The target is the oxidoreductase C-terminal domain-containing protein from bacteria, possibly just one domain of it: AGLSTGHDRAVLRGDPATRSFSVVYLKQGRVIAIDCVNATKDYVQGRMIVTAGLQATPGQLADTRTPLKELLAS

The starting binder is an antibody Fv: VH: EVQLVESGGGLVKPGGSLRLSCAASGFTLDASLIHWVRQAPGKGLEWVSSIFVAALSIYYADSVKGRFTISRDNSGNSLFLQMNSLRVEDTAVYYCARADIVGRISIDGDYSFNWGQGTLVTVSS VL: QSVLTQTPSASGTPGQRVTISCSGSRSSIRGYYIYWFQQFPGAAPQLLIYRNNNRPSGVPARFSGSKSDTSASLAISGLRSEDEAHYYCAAQQANTLILVFGGGTKVTVL

Modelled complex:
């Protein structure tokens, strides 16, 4: 597959019309990849959540008011 | 294995229409950046349009804007390029290509950019 | 009338180093990522270099890319007869996902 691990859900963060947005890919609630288009914070923090294999809901991921790193709750 | 197969090319008169298909296998379209690129006989490569499917973010070259439209097969793993108001200068082999976007982070994955073999469109009287 | 200008041809004998250039015709390429594609006659293009100077798996190390603010180069060291092909540079900005191609360079092995 194009994502070799096969995602089952894609979650948009932001609005593509603004030219800055991200798409987070999930497999059974686990973050397996992120695509960032002109989204510097999400790019930096996305590396953290992908590496951690973050478990998150689409609603949590879609809320751009929450930085991605804050979903790595302790 | 990643494959892209273009189809729908043929001979059409100026002012006519054609719909090209890009059938994908070995990957899903949702997480893909797909380019349409054309090459006139004996000439170089020319970008036509792109779609980042997951975000429905679509871009067109100025030369085709307003005449060409990308759409997706909801139930299949195919993209379409609807080409209207065709001109002689649209004559080319049309390729679809799948690329990882620049800003991609994933657990596994080398960067890839895969091309189909192309479909010929001839616009002639 | 491409934004990217390539030298139209280059040649060398087996074992030589050949360099192909790609420059912005009216503007800097500072903010762009540069790609190189190889195309054999009758075949679809293939990726050779991505993001200025990276080789995907399977591309020989004798192919290398470099970039400055105004131009990019592809070097082929140890030229081989199988390197005879057309080579295209392409440029991309992240925020638009648009891909712009140069006019191509025909490499001939003498």
């Amino acid at each position: 597959a194009g994502l070799s691990t096969g995602h089952d859900r894609a979650v948009l963060r932001g609005d593509p019309a603004t030219r800055s947005f991200s798409v987070v890919y999930l497999k059974q609630g686990r973050v397996i990849a992120i695509d960032c288009v002109n989204a510097t914070k999400d790019y930096v923090q996305g590396r953290m959540i992908v590496t951690a294999g973050l478990q998150a809901t689409p609603g949590q991921l879609a809320d751009t008011r929450t930085p991605l790193k804050e979903l790595l709750a302790s | 294995e990643v494959q892209l197969v273009e189809s729908g090319g043929g001979l059409v008169k100026p002012g006519g229409s054609l719909r090209l298909s890009c059938a994908a296998s070995g990957f899903t379209l949702d997480a893909s950046l797909i380019h349409w690129v054309r090459q006139a006989p004996g000439k170089g490569l020319e970008w036509v349009s792109s779609i980042f499917v997951a975000a429905l973010s679509i871009y067109y070259a100025d030369s085709v804007k307003g005449r060409f439209t990308i759409s997706r097969d909801n139930s299949g793993n195919s993209l379409f390029l609807q080409m209207n108001s065709l001109r002689v200068e649209d004559t080319a082999v049309y390729y679809c290509a799948r690329a990882d976007i620049v800003g991609r982070i994933s657990i596994d994955g080398d960067y890839s950019f895969n091309w189909g073999q192309g479909t010929l469109v001839t616009v002639s009287s | 009338q491409s934004v990217l200008t390539q030298t139209p041809s280059a040649s060398g004998t087996p074992g030589q180093r050949v360099t192909i250039s790609c420059s912005g015709s009216r503007s800097s390429i500072r903010g762009y990522y540069i790609y190189w594609f190889q195309q054999f006659p009758g075949a679809a293009p293939q990726l050779l270099i991505y993001r200025n100077n990276n080789r995907p798996s399977g591309v020989p190390a004798r192919f290398s890319g470099s970039k400055s603010d105004t131009s990019a180069s592809l070097a082929i060291s140890g030229l081989r007869s199988e390197d005879e092909a057309h080579y295209y540079c392409a440029a991309q900005q992240a925020n638009t996902l648009i891909l712009v191609f140069g006019g191509g360079t025909k490499v001939t092995v003498l």

Binder residues carry H: for the heavy chain or L: for the light, while target residues have no prefix. Numbering runs sequentially along each chain.

At the site, CDR-H3 lies along a target strand, making backbone hydrogen bonds with I32, I34 and C36. CDR-H2 covers P16, F21 and V23, CDR-H1 meets Y25, and CDR-L3 reaches V37 and N38. Each mutant is compared with the parent, the best design so far. All structures and binding effects here are computed, so treat them as plausible guesses rather than measurements.

What does H:F52Y + H:D110E + L:Q92E do to the starting design?

Prediction: Computed binding goes up, and this mutant becomes the parent. H:Y52 keeps phenylalanine's packing against F21, V23 and D35, and its hydroxyl adds hydrogen bonds to Y25 and D35. The other two positions make no lasting target contact before or after, so tyrosine is the likeliest contributor, though it is not tested alone.

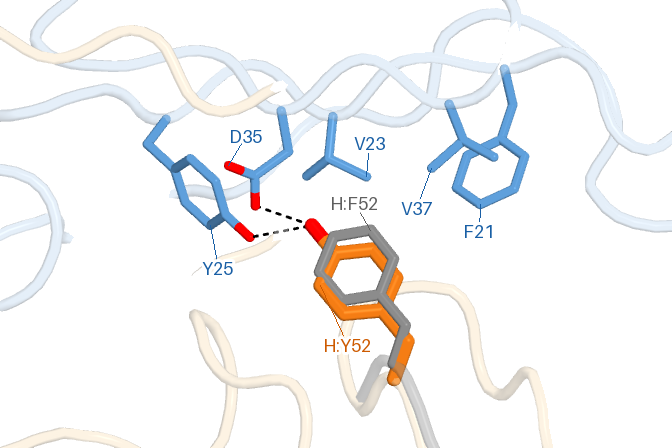
H:F52Y beside target F21, V23, Y25 and D35, with the old side chain gray, the new one orange and target residues blue. Only one of the repeated predictions is pictured each time, with dashes for its possible hydrogen bonds; some don't hold up in repeat predictions, and the text doesn't count them.

How does H:F27W + H:Y52W + H:I105S fare?

Prediction: A large predicted loss, with no reliable placement on the target. Tryptophan lacks the hydroxyl of H:Y52, and serine is too small and polar to reproduce the packing of H:I105 against I34, Y43, R47 and V50. Either could matter, as could an indirect effect from H:F27, which has no stable target contact.

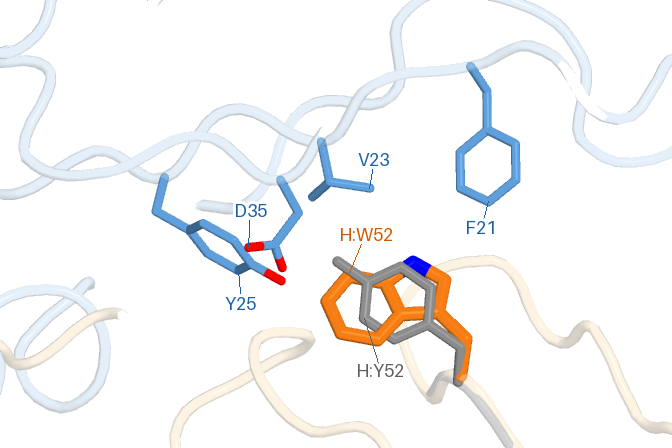
H:Y52W overlaid on the parent's pose, near target F21, V23, Y25 and D35.

What about H:Y52V + H:R104T?

Prediction: The pair is predicted to weaken binding sharply, and the modelled complex becomes uncertain. In the parent, both residues engage D35, H:Y52 through a hydrogen bond and H:R104 through a salt bridge. Two short, uncharged replacements probably leave that carboxylate without its partners.

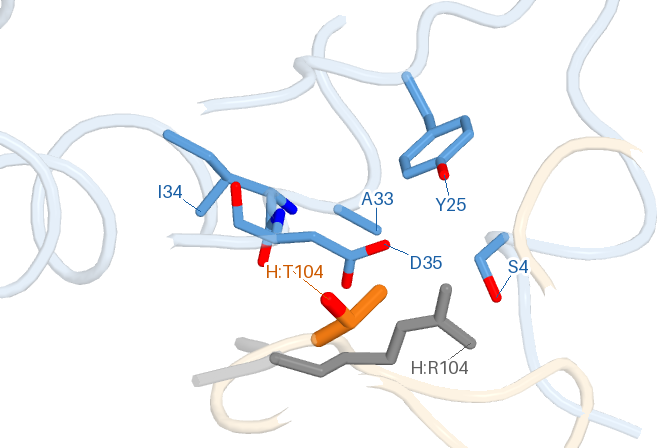
H:R104T overlaid on the parent's pose, near target Y25, I34 and D35.

What happens with H:A31M + H:I105F?

Prediction: This mutant is far inferior by the score and has no trustworthy pose. The parent's H:A31 rests on Y25, while H:I105 fits between strand residue I34 and the target helix. Both replacements are hydrophobic but larger, which suggests crowding at one or both spots.

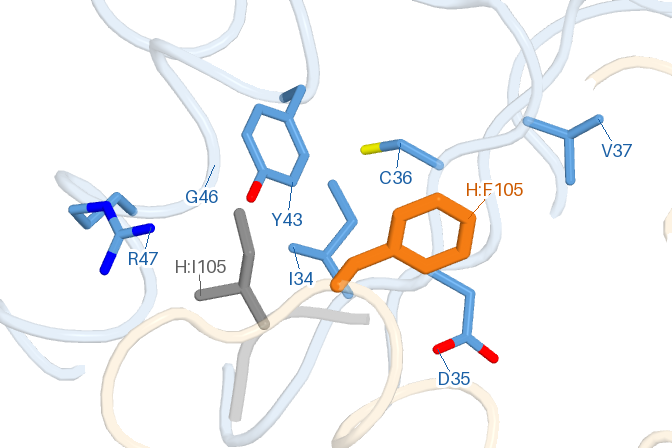
H:I105F overlaid on the parent's pose, near target I34, Y43, G46 and R47.

Where does H:D108L + L:T96V lead?

Prediction: Computed binding goes down. H:D108 only grazes G2 and L3, and leucine instead brushes T5 and I32. L:T96 loses its faint contact with R19 on becoming valine. These peripheral positions may prefer polar groups, but such slight contacts do not really explain the loss.

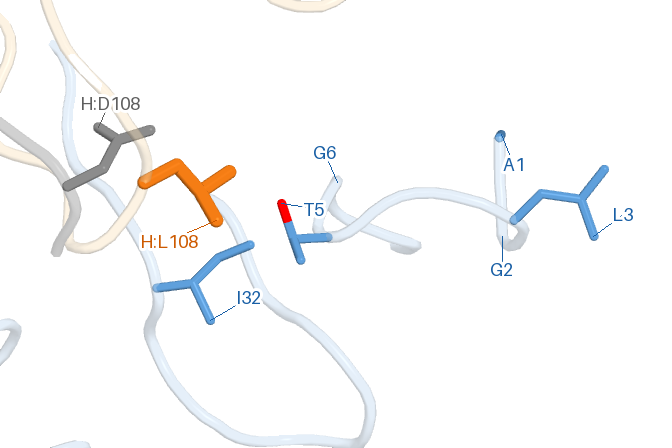
H:D108L with target G2, L3, T5 and I32.

How does H:Y52F + H:A54L + H:I101P compare with the parent?

Prediction: It is far inferior by the score, and its docking is unresolved. Phenylalanine cannot make tyrosine's hydrogen bonds to Y25 and D35. Leucine adds bulk where H:A54 meets V23, and proline constrains the backbone where H:I101 touches D35. This mutant cannot separate the three effects.

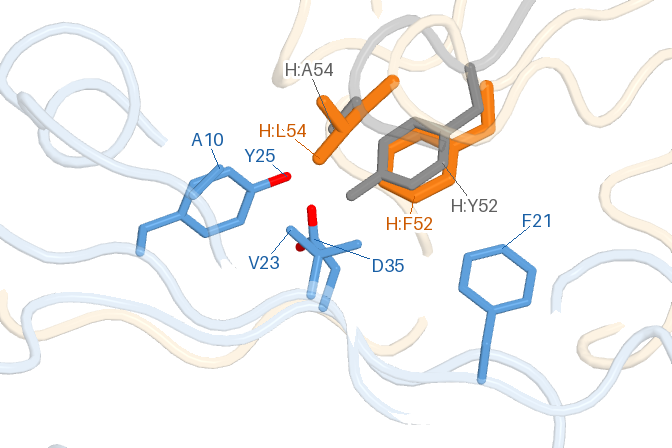
H:Y52F + H:A54L with target F21, V23, Y25 and D35.

And H:Y52F + H:G103R + H:S106L?

Prediction: Computed binding falls steeply, leaving no dependable pose. Besides losing the tyrosine hydroxyl, the mutant enlarges two residues along the target strand: H:G103, whose backbone bonds to C36, and H:S106, which lies against A33. The new side chains may disturb that pairing, but neither is tested alone.

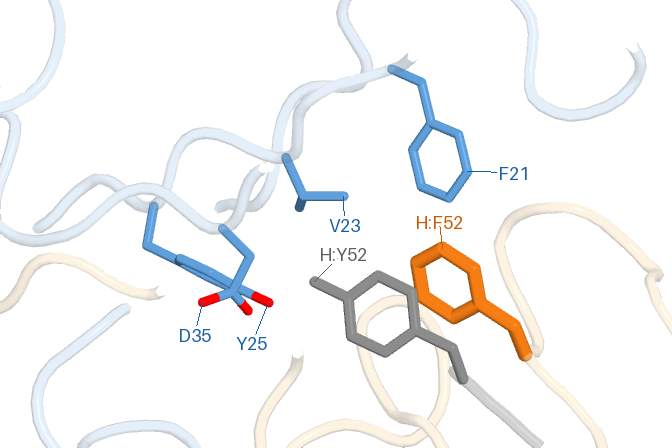
H:Y52F with target F21, V23, Y25 and D35.

What does the pair H:Y52F + H:A54L do by itself?

Prediction: It is predicted to weaken binding greatly. H:F52 still contacts F21, V23 and D35, and H:L54 still contacts V23, but the hydrogen bonds from H:52 to Y25 and D35 vanish. This supports a role for the hydroxyl, although leucine's bulk may also cost something. The earlier triple evidently does not need H:I101P to lose ground.

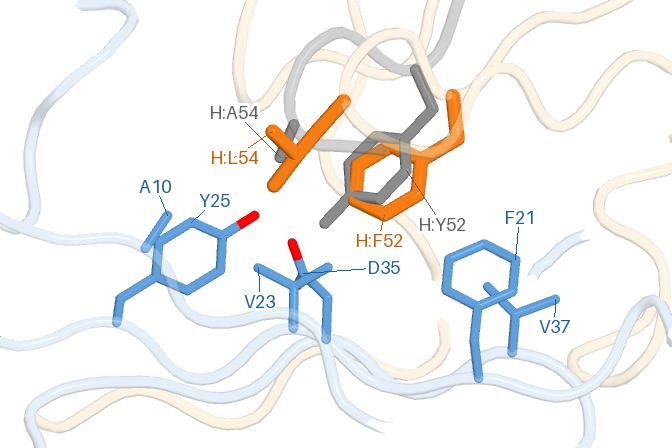
H:Y52F + H:A54L among target A10, F21, V23, Y25 and D35.

What comes of H:A54P + H:I101P?

Prediction: A predicted gain, and both replacements pass into the parent. H:P54 keeps the contact with V23, and H:P101 the one with D35. Elsewhere, H:R104 picks up packing against L3, and H:D108 a hydrogen bond to S4. Proline restricts backbone motion, so one or both may hold the loops in a shape that suits the target.

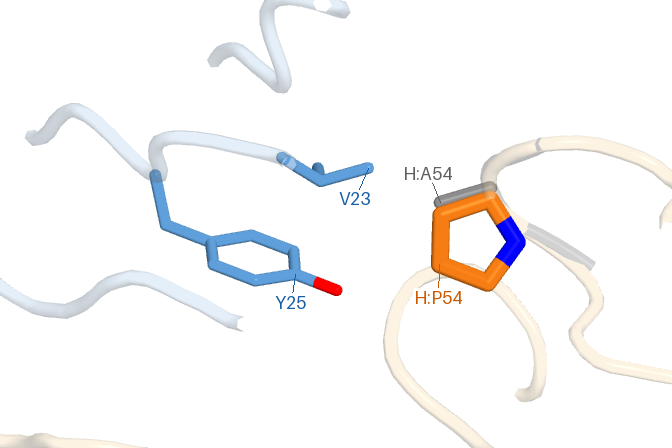
H:A54P beside target V23 and Y25.

How does the new parent respond to H:A31F + H:D100E?

Prediction: Computed binding drops a long way. H:F31 adds H7 and A10 to alanine's contacts with L3 and Y25, and H:S57 settles against F21, but H:P101 loses its packing on D35. H:100 has no consistent target contact in either form. The ring or the longer acid may displace CDR-H3, so extra contacts need not mean a better fit.

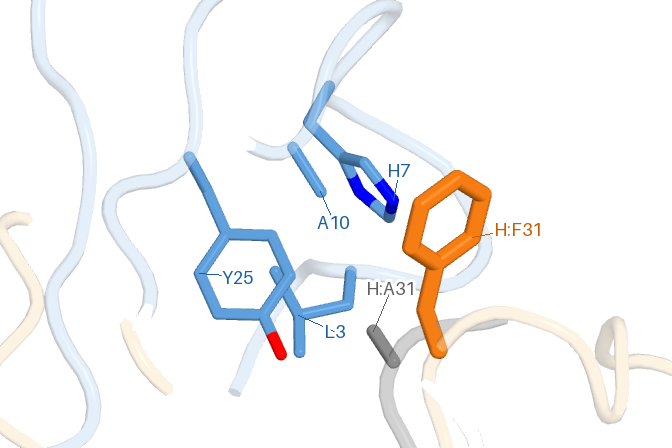
H:A31F with target L3, H7, A10 and Y25.

What is the effect of H:D30T + H:R104H?

Prediction: A large predicted loss. H:R104 lies against L3 and D35, hydrogen-bonds to Y25 and forms a salt bridge with D35. The shorter, mostly neutral histidine offers only a hydrogen bond to D35. The binder shifts, H:S106 leaves A33, and H:30 loses its marginal contact with H7 and Y25. Losing arginine seems the main cause.

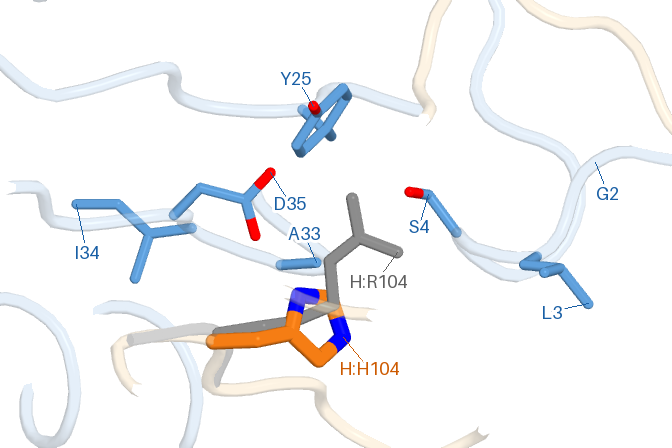
H:R104H with target L3, Y25, A33 and D35.

What about H:Y52R + L:N95H?

Prediction: The mutant is far inferior by the score, and its position on the target is uncertain. Arginine could in principle pair with D35, but it probably substitutes poorly for an aromatic ring over F21 and V23. Changing L:N95, which rests against N38, may contribute too.

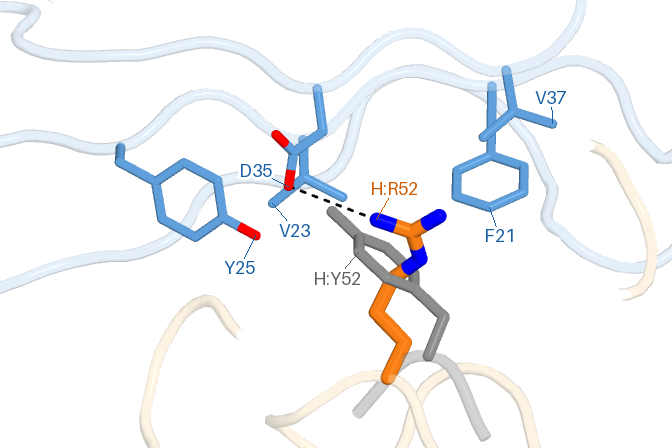
H:Y52R with target F21, V23, Y25 and D35.

How does H:R98F + H:G103E turn out?

Prediction: It is predicted to weaken binding severely, with no convincing bound arrangement. Glutamate brings a negative charge to the residue paired with C36, close to the acidic D35. H:R98 makes no regular target contact, but it sits at the base of CDR-H3 and may support the loop's shape.

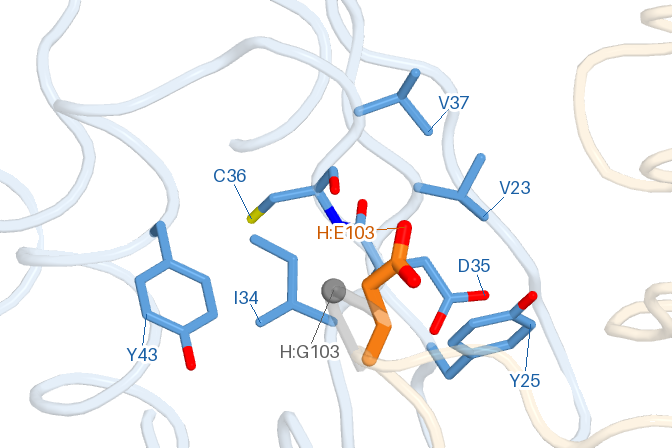
H:G103E overlaid on the parent's pose, near target D35, C36 and Y43.

What follows from H:R104W + L:L97W?

Prediction: Computed binding goes far down, and no pose can be trusted. Tryptophan cannot replace the salt bridge from H:R104 to D35, and the second large ring may fit badly where L:L97 meets V37.

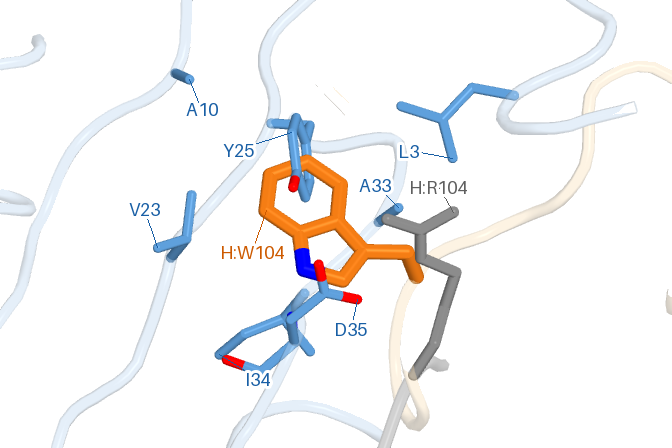
H:R104W overlaid on the parent's pose, near target L3, Y25 and D35.

Where does H:R104I + H:I105Q + H:I107M land?

Prediction: Another large predicted loss without a well-defined complex. Isoleucine removes the charge facing D35, while glutamine puts a polar amide where H:I105 contacts I34, Y43, R47 and V50. Both look chemically mismatched. Methionine also replaces the branched H:I107 against I32 with a more flexible chain.

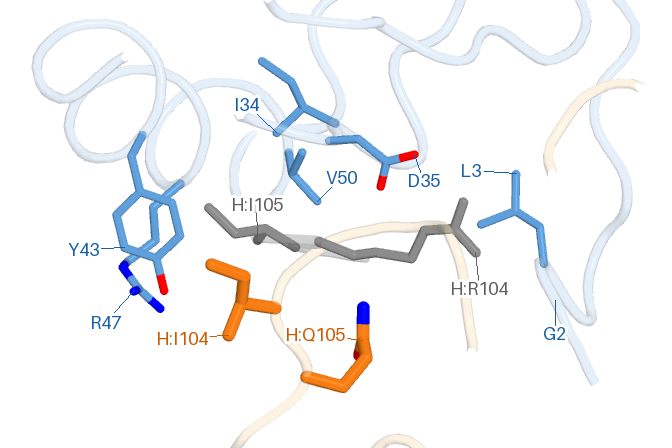
H:R104I + H:I105Q overlaid on the parent's pose, near target I34, D35, Y43 and V50.

What does H:S57A + H:G103Q do?

Prediction: This mutant is superior by the score and becomes the parent. H:S57 only skims P16 and F21, whereas alanine packs against F21. H:Q103 keeps the backbone bond to C36 and adds packing on C36 and Y43, while H:I107 gains contact with T5. Either replacement may drive the gain. H:103 evidently has room for a side chain, so the arginine and glutamate mutants may suffer from charge or from their accompanying replacements.

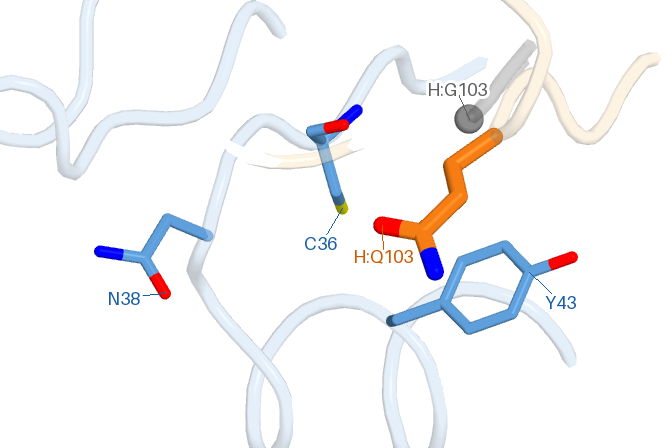
H:G103Q with target C36, N38 and Y43.

How does H:Y52L + H:P101Y fare?

Prediction: Computed binding falls sharply. H:L52 retains only F21, giving up V23 and the hydrogen bonds to Y25 and D35. H:Y101 keeps D35, reaches C36 and V37, and bonds to the C36 backbone. Yet H:Q103 loses its packing on C36, H:I107 leaves T5, and H:D108 loses its bond to the S4 backbone. The new contacts apparently cannot repay these losses.

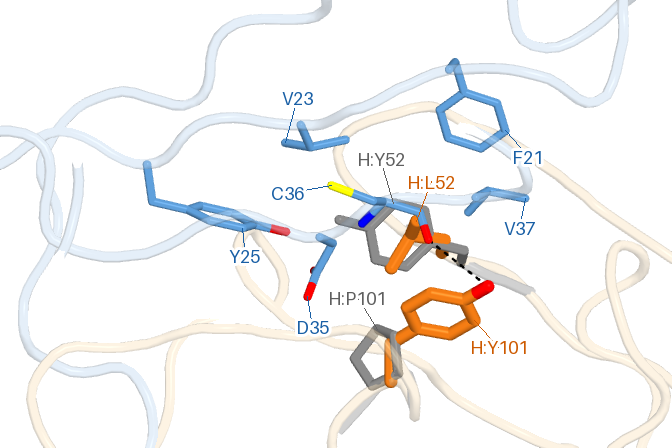
H:Y52L + H:P101Y with target F21, Y25, D35, C36 and V37.

The best design overall carries H:F52Y + H:A54P + H:S57A + H:I101P + H:G103Q + H:D110E + L:Q92E, a large predicted gain over the start: VH: EVQLVESGGGLVKPGGSLRLSCAASGFTLDASLIHWVRQAPGKGLEWVSSIYVPALAIYYADSVKGRFTISRDNSGNSLFLQMNSLRVEDTAVYYCARADPVQRISIDGEYSFNWGQGTLVTVSS VL: QSVLTQTPSASGTPGQRVTISCSGSRSSIRGYYIYWFQQFPGAAPQLLIYRNNNRPSGVPARFSGSKSDTSASLAISGLRSEDEAHYYCAAEQANTLILVFGGGTKVTVL

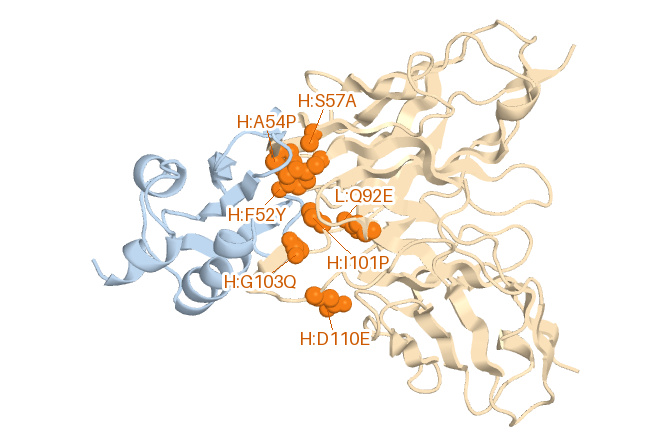
The final complex, with the target pale blue, the binder pale orange and side chains that differ from the start as orange spheres.

So what does this target want? The predictions favor a CDR-H3 that pairs its backbone with C36, I34 and I32 through H:103, H:105 and H:107. Along that stretch, they favor arginine at H:104 for the salt bridge to D35, isoleucine at H:105 between strand and helix, and isoleucine at H:107 against I32. Tyrosine at H:52 serves two needs, with a ring for F21 and V23 and a hydroxyl for Y25 and D35.

Around this core, the preferred designs have alanine at H:31 and H:57, proline at H:54 and H:101, neutral glutamine at H:103, and aspartate at H:108 to bond with S4. L:N95 and L:L97 cover N38 and V37. Because the replacements come in groups, each individual preference is an inference. The predictions argue against stripping D35 of its partners, making H:105 polar or aromatic, putting a charge at H:103, or adding bulky side chains at H:31, H:54 and L:97.